Scientist: The target is nitrogen regulatory protein P-II from Bacillota, and the binder is a nanobody.

Target sequence: MSKMTKIDIIARPEKLEELKGALNAIGVQGMTVSQVFGCGLQKGHTEVYRGQEYSVNLLPMIKLETVVCEVLVEDVLETARQTLQTGRVGDGKIFVYTIDDCMRIRTGTRGSRAIIDDEVVDE

Starting nanobody: QVQLVESGGGLVQAGGSLTLSCVASGRTSSINAMGWFRQAPGKEREFVAAITGVGGITNYADSVKGRFTISRDDAKNTVYLQMNSLKPEETAVYYCAAAVRPRGLRGEEVYDYWGQGTQVTVSS

In silico complex, binder last:
């Protein structure tokens, strides 16, 4: 059936609400967000202590995780790029993973059916 | 409950430019994406461009990237397609479409409402 793809987006924290809104607008609903810290080769925040400068290169970022069916992958990538891109170092990265299977805990439903919209009401 | 009316089609020389407009009326607050499709004689209707309401996210067919620009004016409930450097093979009927709950932007099946289309003819 449809392939499932996990997309991890590492981005600036101040972009989170805009990113969530943009992804919702193309039909992405299930998202998990965590606060993380990024470290790379770019210069970080510089602090002064006792007249000396330090380079602080561990920067707060967010990680947004979502799993989508293959047909949405390119829409998610382009949506994230347009929302997050400033052209400057620190815009973040997107990682794309194939996943083998998933399960909706409530129902035991497996595979791509488990990531399609959850039922609104269980009566 | 939503009506879409295209305008701005016509005859243009190859290399020329044209702007299409699509005005939405009725229950427009339910629309979350609008886009353009085209159908050349004897061919299937194909995606051209789309724009979301939230975020203003644009998506373009590869064949038109860099030449076409989609934009919107929320106050007028209007979406525009600026077409530059037009080629004769882009002769087609151009259709405006609107989606209530899009699942991606490229598929015809995503769109709930359609206009009647406007003819664009690019002469060589």
């Amino acid at each position: 059936m449809s392939k499932m793809t996990k997309i991890d987006i590492i981005a600036r924290p101040e972009k989170l609400e805009e990113l969530k809104g943009a992804l919702n607008a193309i039909g992405v609903q299930g998202m998990t967000v965590s606060q993380v810290f990024g470290c790379g080769l770019q210069k970080g925040h510089t602090e002064v202590y006792r007249g000396q400068e330090y380079s602080v290169n561990l920067l707060p970022m967010i990680k947004l995780e979502t799993v989508v069916c293959e047909v949405l992958v390119e829409d998610v990538l382009e949506t994230a790029r347009q929302t997050l891109q400033t052209g400057r170092v620190g815009d973040g990265k997107i990682f794309v993973y194939t996943i083998d299977d998933c399960m909706r805990i409530r129902t035991g439903t497996r595979g791509s059916r488990a990531i399609i919209d959850d039922e609104v009401v269980d009566e | 409950q939503v009506q879409l009316v295209e305008s701005g089609g016509g005859l243009v020389q190859a290399g020329g430019s044209l702007t299409l407009s699509c005005v939405a009326s009725g229950r427009t607050s339910s629309i979350n994406a609008m886009g353009w499709f085209r159908q050349a004689p004897g061919k299937e209707r194909e995606f051209v461009a789309a724009i979301t309401g939230v975020g203003g996210i644009t998506n373009y067919a590869d064949s038109v990237k860099g030449r076409f620009t989609i934009s919107r004016d929320d106050a007028k409930n209007t979406v525009y397609l600026q077409m530059n450097s037009l080629k004769p093979e882009e002769t087609a009927v151009y259709y405006c479409a609107a989606a209530v709950r899009p699942r991606g932007l490229r598929g015809e099946e995503v769109y709930d409402y359609w206009g009647q289309g406007t003819q664009v003819t690019v002469s060589s």

How does the starting design sit?

Colleague: It lies across two helical stretches of the target. Numbering sequentially along each chain, the binder's CDR2 rests V54 against G21 and I57 against A22, T79 and Q82, while its T58 hydrogen-bonds to Q82 and N59 to D75. In CDR3, P102 makes a backbone hydrogen bond with the target's loop residue G27, G104 makes another with I26, and L105 leans on I26. These structures and all the effects on binding come from prediction, not from experiment.

Scientist: What does G104→L do in CDR3?

Colleague: It is predicted to impair binding severely. The binder's G104 bonds backbone to backbone with the target's I26, whereas the leucine mutant has no reliable placement. Glycine may allow a close approach or a bend that a side chain obstructs. We keep the start as the working design.

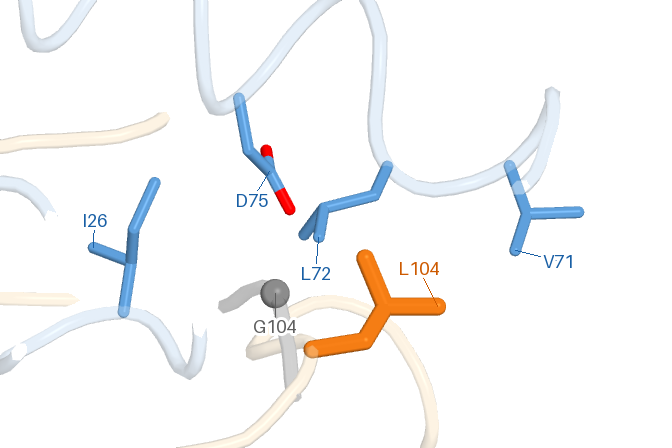
G104→L near the target's I26, V71, L72 and D75, with the old side chain gray, the new one orange and target residues blue. Here and below, any dashes link polar atoms that lie close in one sampled model; only those that persist from model to model count as bonds in the text.

Scientist: And N59→T in CDR2?

Colleague: Predicted binding is essentially unchanged. The shorter threonine only grazes the target's D75, where asparagine makes a hydrogen bond, and the binder's T58 loses a bond to Q82. However, the binder's R106 gains a salt bridge with D75, which may offset those losses. The change is not kept.

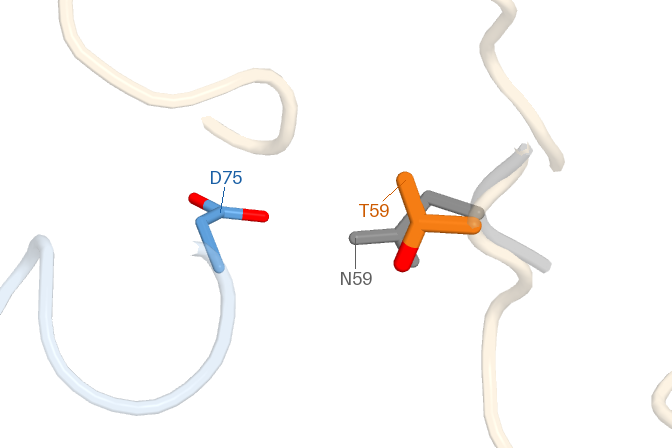
N59→T beside the target's D75.

Scientist: What about L105→P in CDR3?

Colleague: That is predicted to impair binding badly. Leucine gives the target's I26 a hydrophobic partner, and with proline the complex becomes uncertain. Proline has less reach, lacks a backbone NH and restricts the loop, any of which could matter.

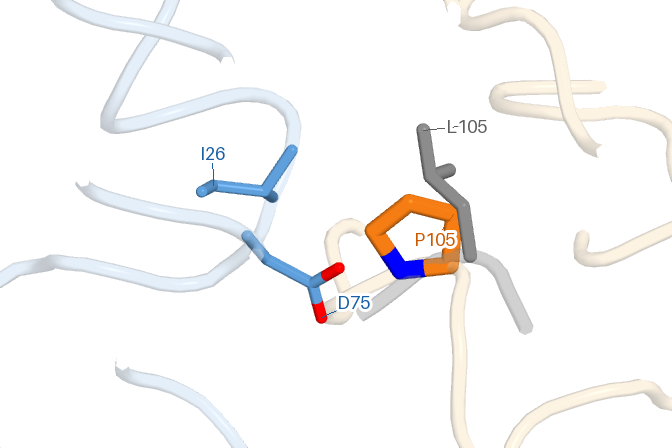
L105→P with the target's I26 and D75.

Scientist: How does R103→N fare in the same loop?

Colleague: It makes no real difference to predicted binding. Arginine and asparagine both just brush the target's I26, G27 and L72, although the binder's P102 gains contact with I26. The arginine's charge seems to contribute little, and the working design stays the same.

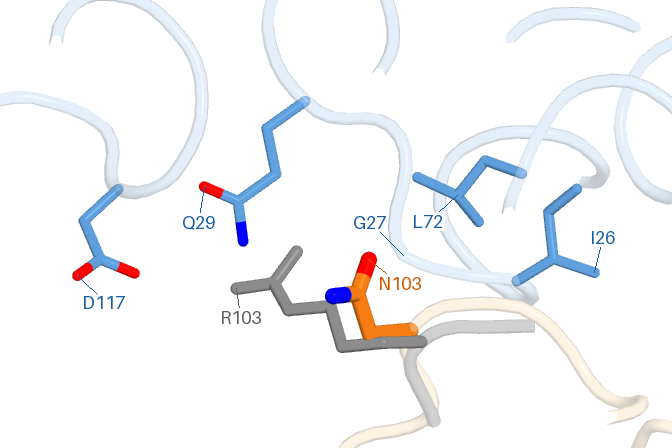
R103→N near the target's I26, G27, Q29, L72 and D117.

Scientist: Suppose we combine G104→P and L105→Q.

Colleague: The pair is predicted to impair binding heavily, leaving no dependable pose. Both original residues engage the target's I26, one through its backbone and one through its side chain. Stiffening the first position and making the second polar could each hurt, but this mutant cannot separate them.

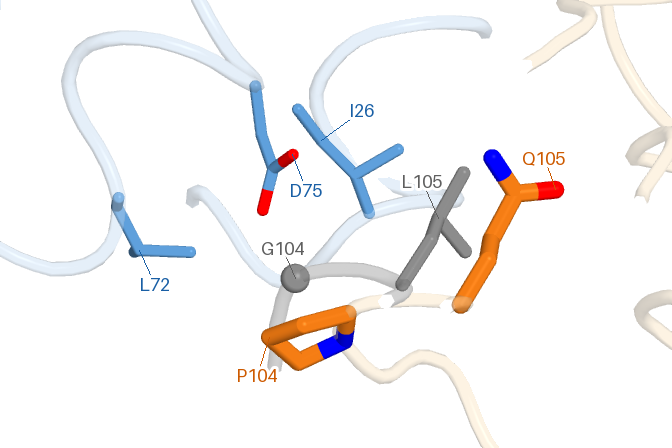
G104→P and L105→Q with the target's I26, L72 and D75.

Scientist: Back in CDR2, what comes of I57→H with T58→S?

Colleague: Together they are predicted to impair binding. The binder's I57 covers the target's A22, T79 and Q82, and T58 bonds to Q82 twice. The mutant's placement is too uncertain to say what survives. Serine keeps a hydroxyl while histidine puts a polar ring in place of hydrocarbon, but neither can be singled out.

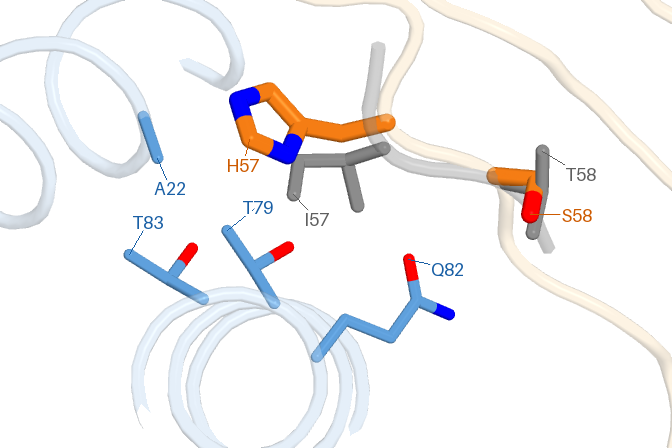
I57→H and T58→S facing the target's A22, T79, Q82 and T83.

Scientist: And I57→S alone?

Colleague: This change is predicted to impair binding sharply, and no trustworthy pose emerges. Isoleucine spans the target's two helical stretches, from A22 to T79 and Q82. A small, polar serine probably cannot fill that space.

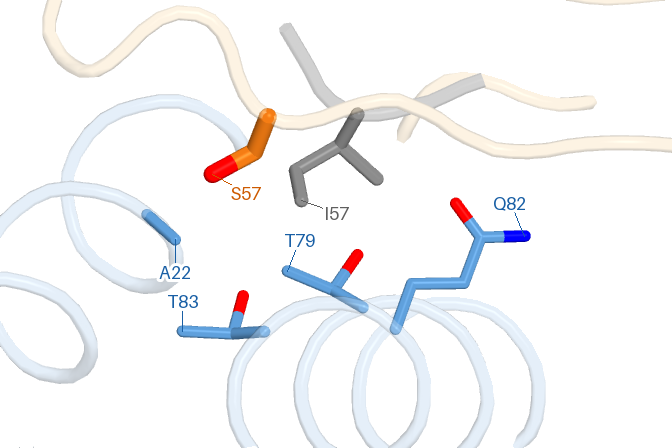
I57→S facing the target's A22, T79, Q82 and T83.

Scientist: What happens with P102→Y in CDR3?

Colleague: Tyrosine is predicted to impair binding greatly. The proline's backbone bonds with the target's G27, and the mutant has no settled position. Tyrosine could in principle make the same bond, so the cause may be its bulk or the loss of proline's hold on the loop's shape.

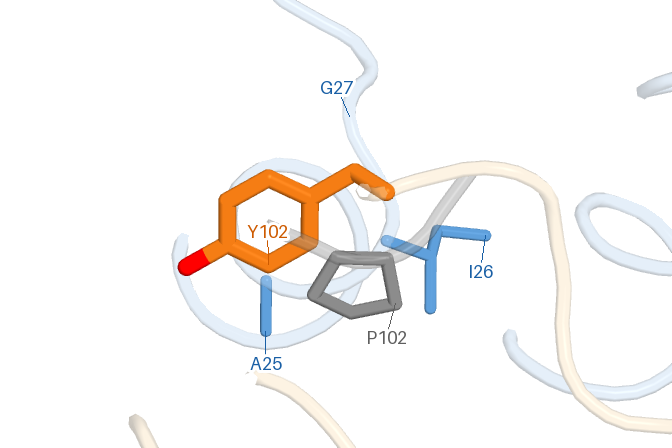
P102→Y beside the target's A25, I26 and G27.

Scientist: How about I57→L together with R103→L?

Colleague: That mutant is predicted to impair binding markedly. It alters both the binder's close fit against the target's A22, T79 and Q82 and its light touch near I26, G27 and L72. With no credible pose and two changes at once, the cause stays open.

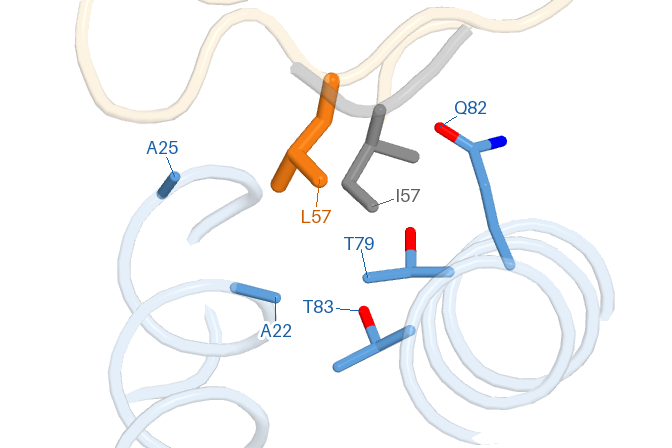
I57→L with the target's A22, A25, T79, Q82 and T83.

Scientist: What does P102→L give?

Colleague: It too is predicted to impair binding severely. The arrangement that brings this residue's backbone to the target's G27 gives way to an uncertain one. Since an aliphatic replacement fares like an aromatic one, proline's compact, rigid ring may be what counts. The start remains the working design.

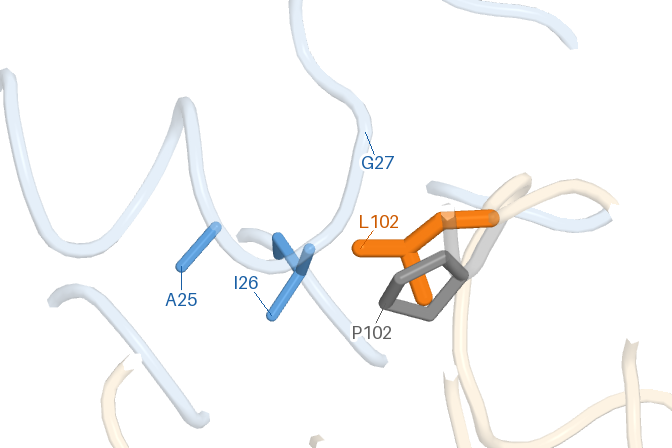
P102→L beside the target's A25, I26 and G27.

Scientist: What about T52→V with N59→L, both in CDR2?

Colleague: They are predicted to improve binding, and this mutant becomes the working design. Threonine hardly reaches the target's A25 and I26, while valine, with a methyl in place of the hydroxyl, nestles against both. Leucine gives up the hydrogen bond to D75 and lies along D75 and E78. The binder's R106 gains contact with E74 and a salt bridge with D75. These gains apparently outweigh losing I57's contact with A22, one T58 bond to Q82 and G104's bond with I26. Better hydrophobic contact is a plausible reason, though the credit belongs to the pair.

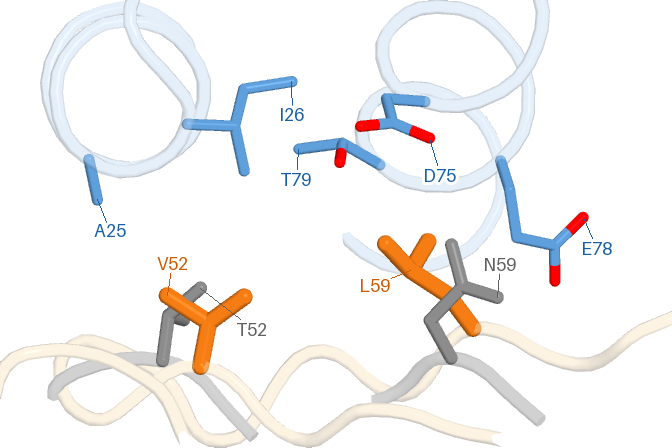
T52→V and N59→L with the target's A25, I26, D75, E78 and T79.

Scientist: On that background, what does I57→L do by itself?

Colleague: It is predicted to impair binding, so isoleucine stays. The working design holds it against the target's T79 and Q82, whereas the mutant cannot be placed with assurance. The two residues are equal in size and differ in branching, which suggests that shape matters here as well as hydrophobicity.

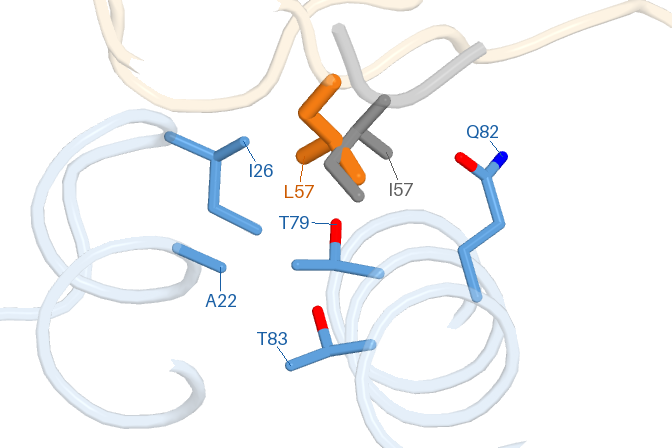
I57→L near the target's A22, I26, T79, Q82 and T83.

Scientist: And L59→T with L105→M?

Colleague: The combination is predicted to impair binding. In the working design, L59 lies against the target's D75 and E78, and the backbone of L105 bonds to D75. The mutant's pose is unresolved. Threonine may cover less of that helix and methionine may fit differently, but their effects cannot be told apart.

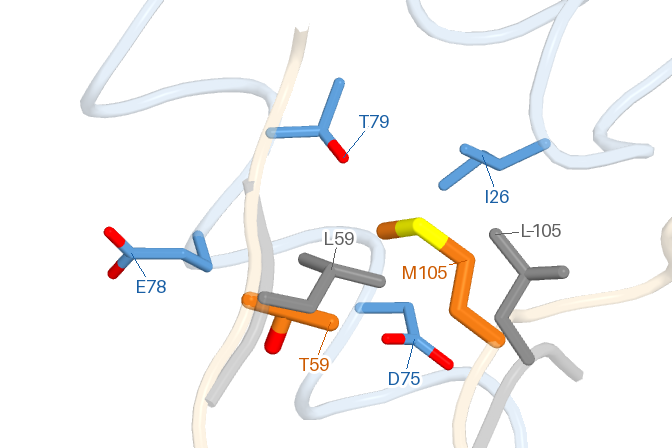
L59→T and L105→M with the target's I26, D75, E78 and T79.

Scientist: What is the effect of R103→G in CDR3?

Colleague: It is predicted to improve binding substantially, and we carry it forward. Arginine only skims the target around I26, G27, Q29, L72, I116 and D117. With glycine the nanobody shifts, and G103 forms a backbone hydrogen bond with the target's A25. The binder's N32, in CDR1, now touches A25 and bonds to its backbone, and P102 meets N24. L105 loses its bond to D75, and R106 its contact with E74. Asparagine made no difference on the starting background, so the benefit probably comes from glycine's flexibility and lack of a side chain, beyond simply removing a charge.

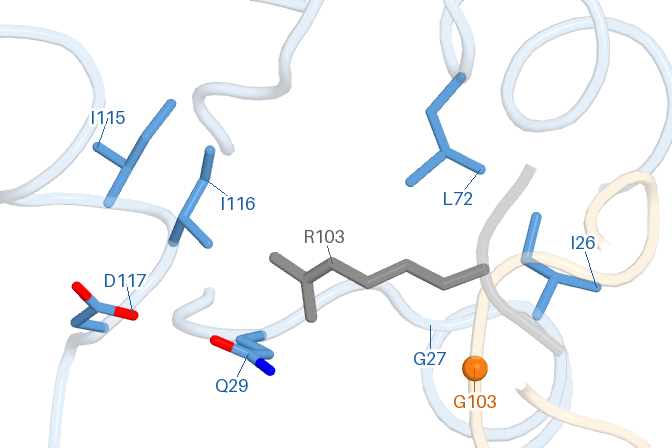
R103→G near the target's I26, G27, Q29, L72, I116 and D117.

Scientist: From there, what do L59→I and G103→E do?

Colleague: They are predicted to impair binding strongly. Isoleucine keeps contact with the target's E78 but not D75. Glutamate loses the bond with A25 and only brushes I26, G27 and L72. The binder's N32 leaves A25 and P102 leaves N24, while V54 gains A25 and the starting backbone bonds from P102 to G27 and G104 to I26 return. This reversion fits the idea that a side chain at 103 prevents the newer arrangement, though isoleucine may share the blame. Neither change is kept.

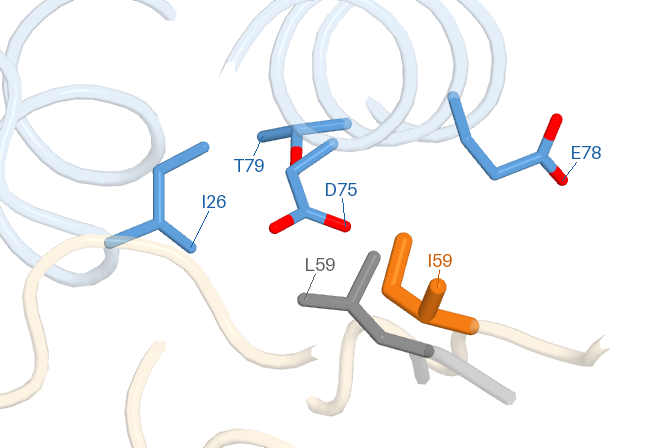
L59→I with the target's I26, D75, E78 and T79.

Scientist: How does R106→Y in CDR3 turn out?

Colleague: This one is predicted to impair binding. Tyrosine rests against the target's E74 and D75 but cannot replace arginine's salt bridge with D75. The pose moves: the binder's N32 loses its close fit with A25, L59 leaves D75, and P102 trades N24 for I26 and G27, while V54 gains A25. The charge pair probably helps hold the nanobody in position, so arginine stays.

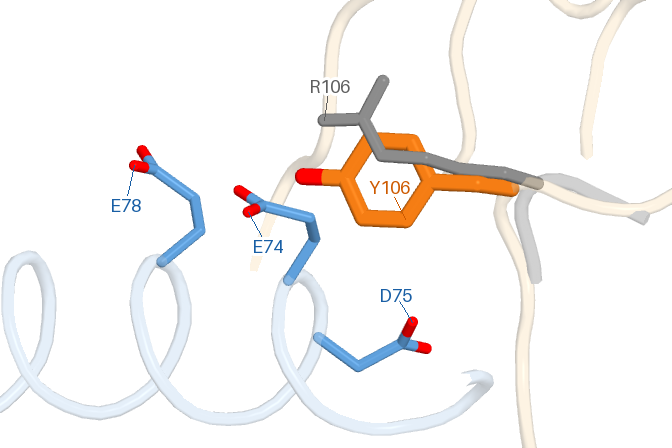
R106→Y near the target's E74, D75 and E78, with the old binder laid onto the new pose.

Scientist: And I57→F with L59→I?

Colleague: These changes are predicted to impair binding considerably, with no convincing pose left. They replace two residues that lie along one target helix, I57 at T79 and Q82 and L59 at D75 and E78. The ring may be too bulky, or the altered branching may fit poorly, but the mutant does not say which.

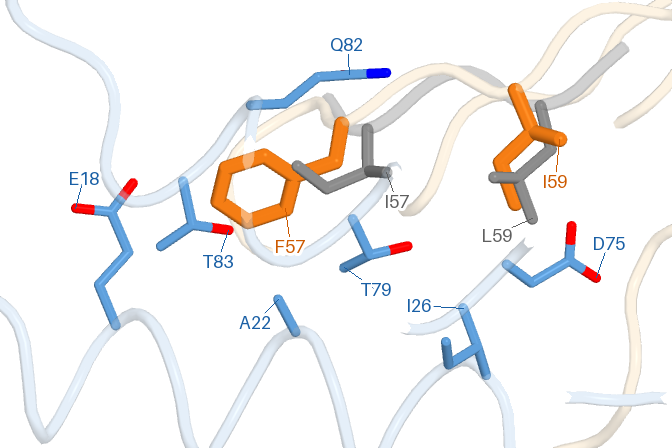
I57→F and L59→I near the target's E18, A22, I26, D75, T79, Q82 and T83.

Scientist: Which design is best overall?

Colleague: The one carrying T52→V, N59→L and R103→G. It is predicted to bind far better than the start, although its modelled interface is only moderately certain.

Final nanobody: QVQLVESGGGLVQAGGSLTLSCVASGRTSSINAMGWFRQAPGKEREFVAAIVGVGGITLYADSVKGRFTISRDDAKNTVYLQMNSLKPEETAVYYCAAAVRPGGLRGEEVYDYWGQGTQVTVSS

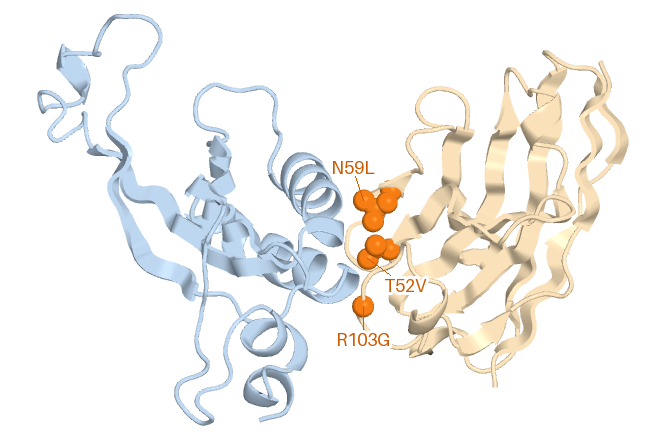
The whole final complex, with the target pale blue, the binder pale orange and the side chains that differ from the start as orange spheres.

Scientist: So what does this target want from a binder?

Colleague: Around the target's N24, A25 and I26, the predictions favor a close approach. Glycine at binder position 103 and asparagine at 32 bond to A25's backbone, with proline at 102, glycine at 104 and leucine at 105 completing the loop, and V54 meeting the target's G21. Along the other helix, they favor isoleucine at 57 against T79 and Q82, a backbone bond from T58 to Q82, and a positive arginine at 106 for D75. Leucine at 59, against D75 and E78, is favored together with valine at 52.

They argue against replacing I57, even with leucine, against large residues in place of P102 or G104, and against proline at 105. Once the binder sits close to A25, they also disfavor restoring a side chain at 103 or trading the charge at 106 for an aromatic ring.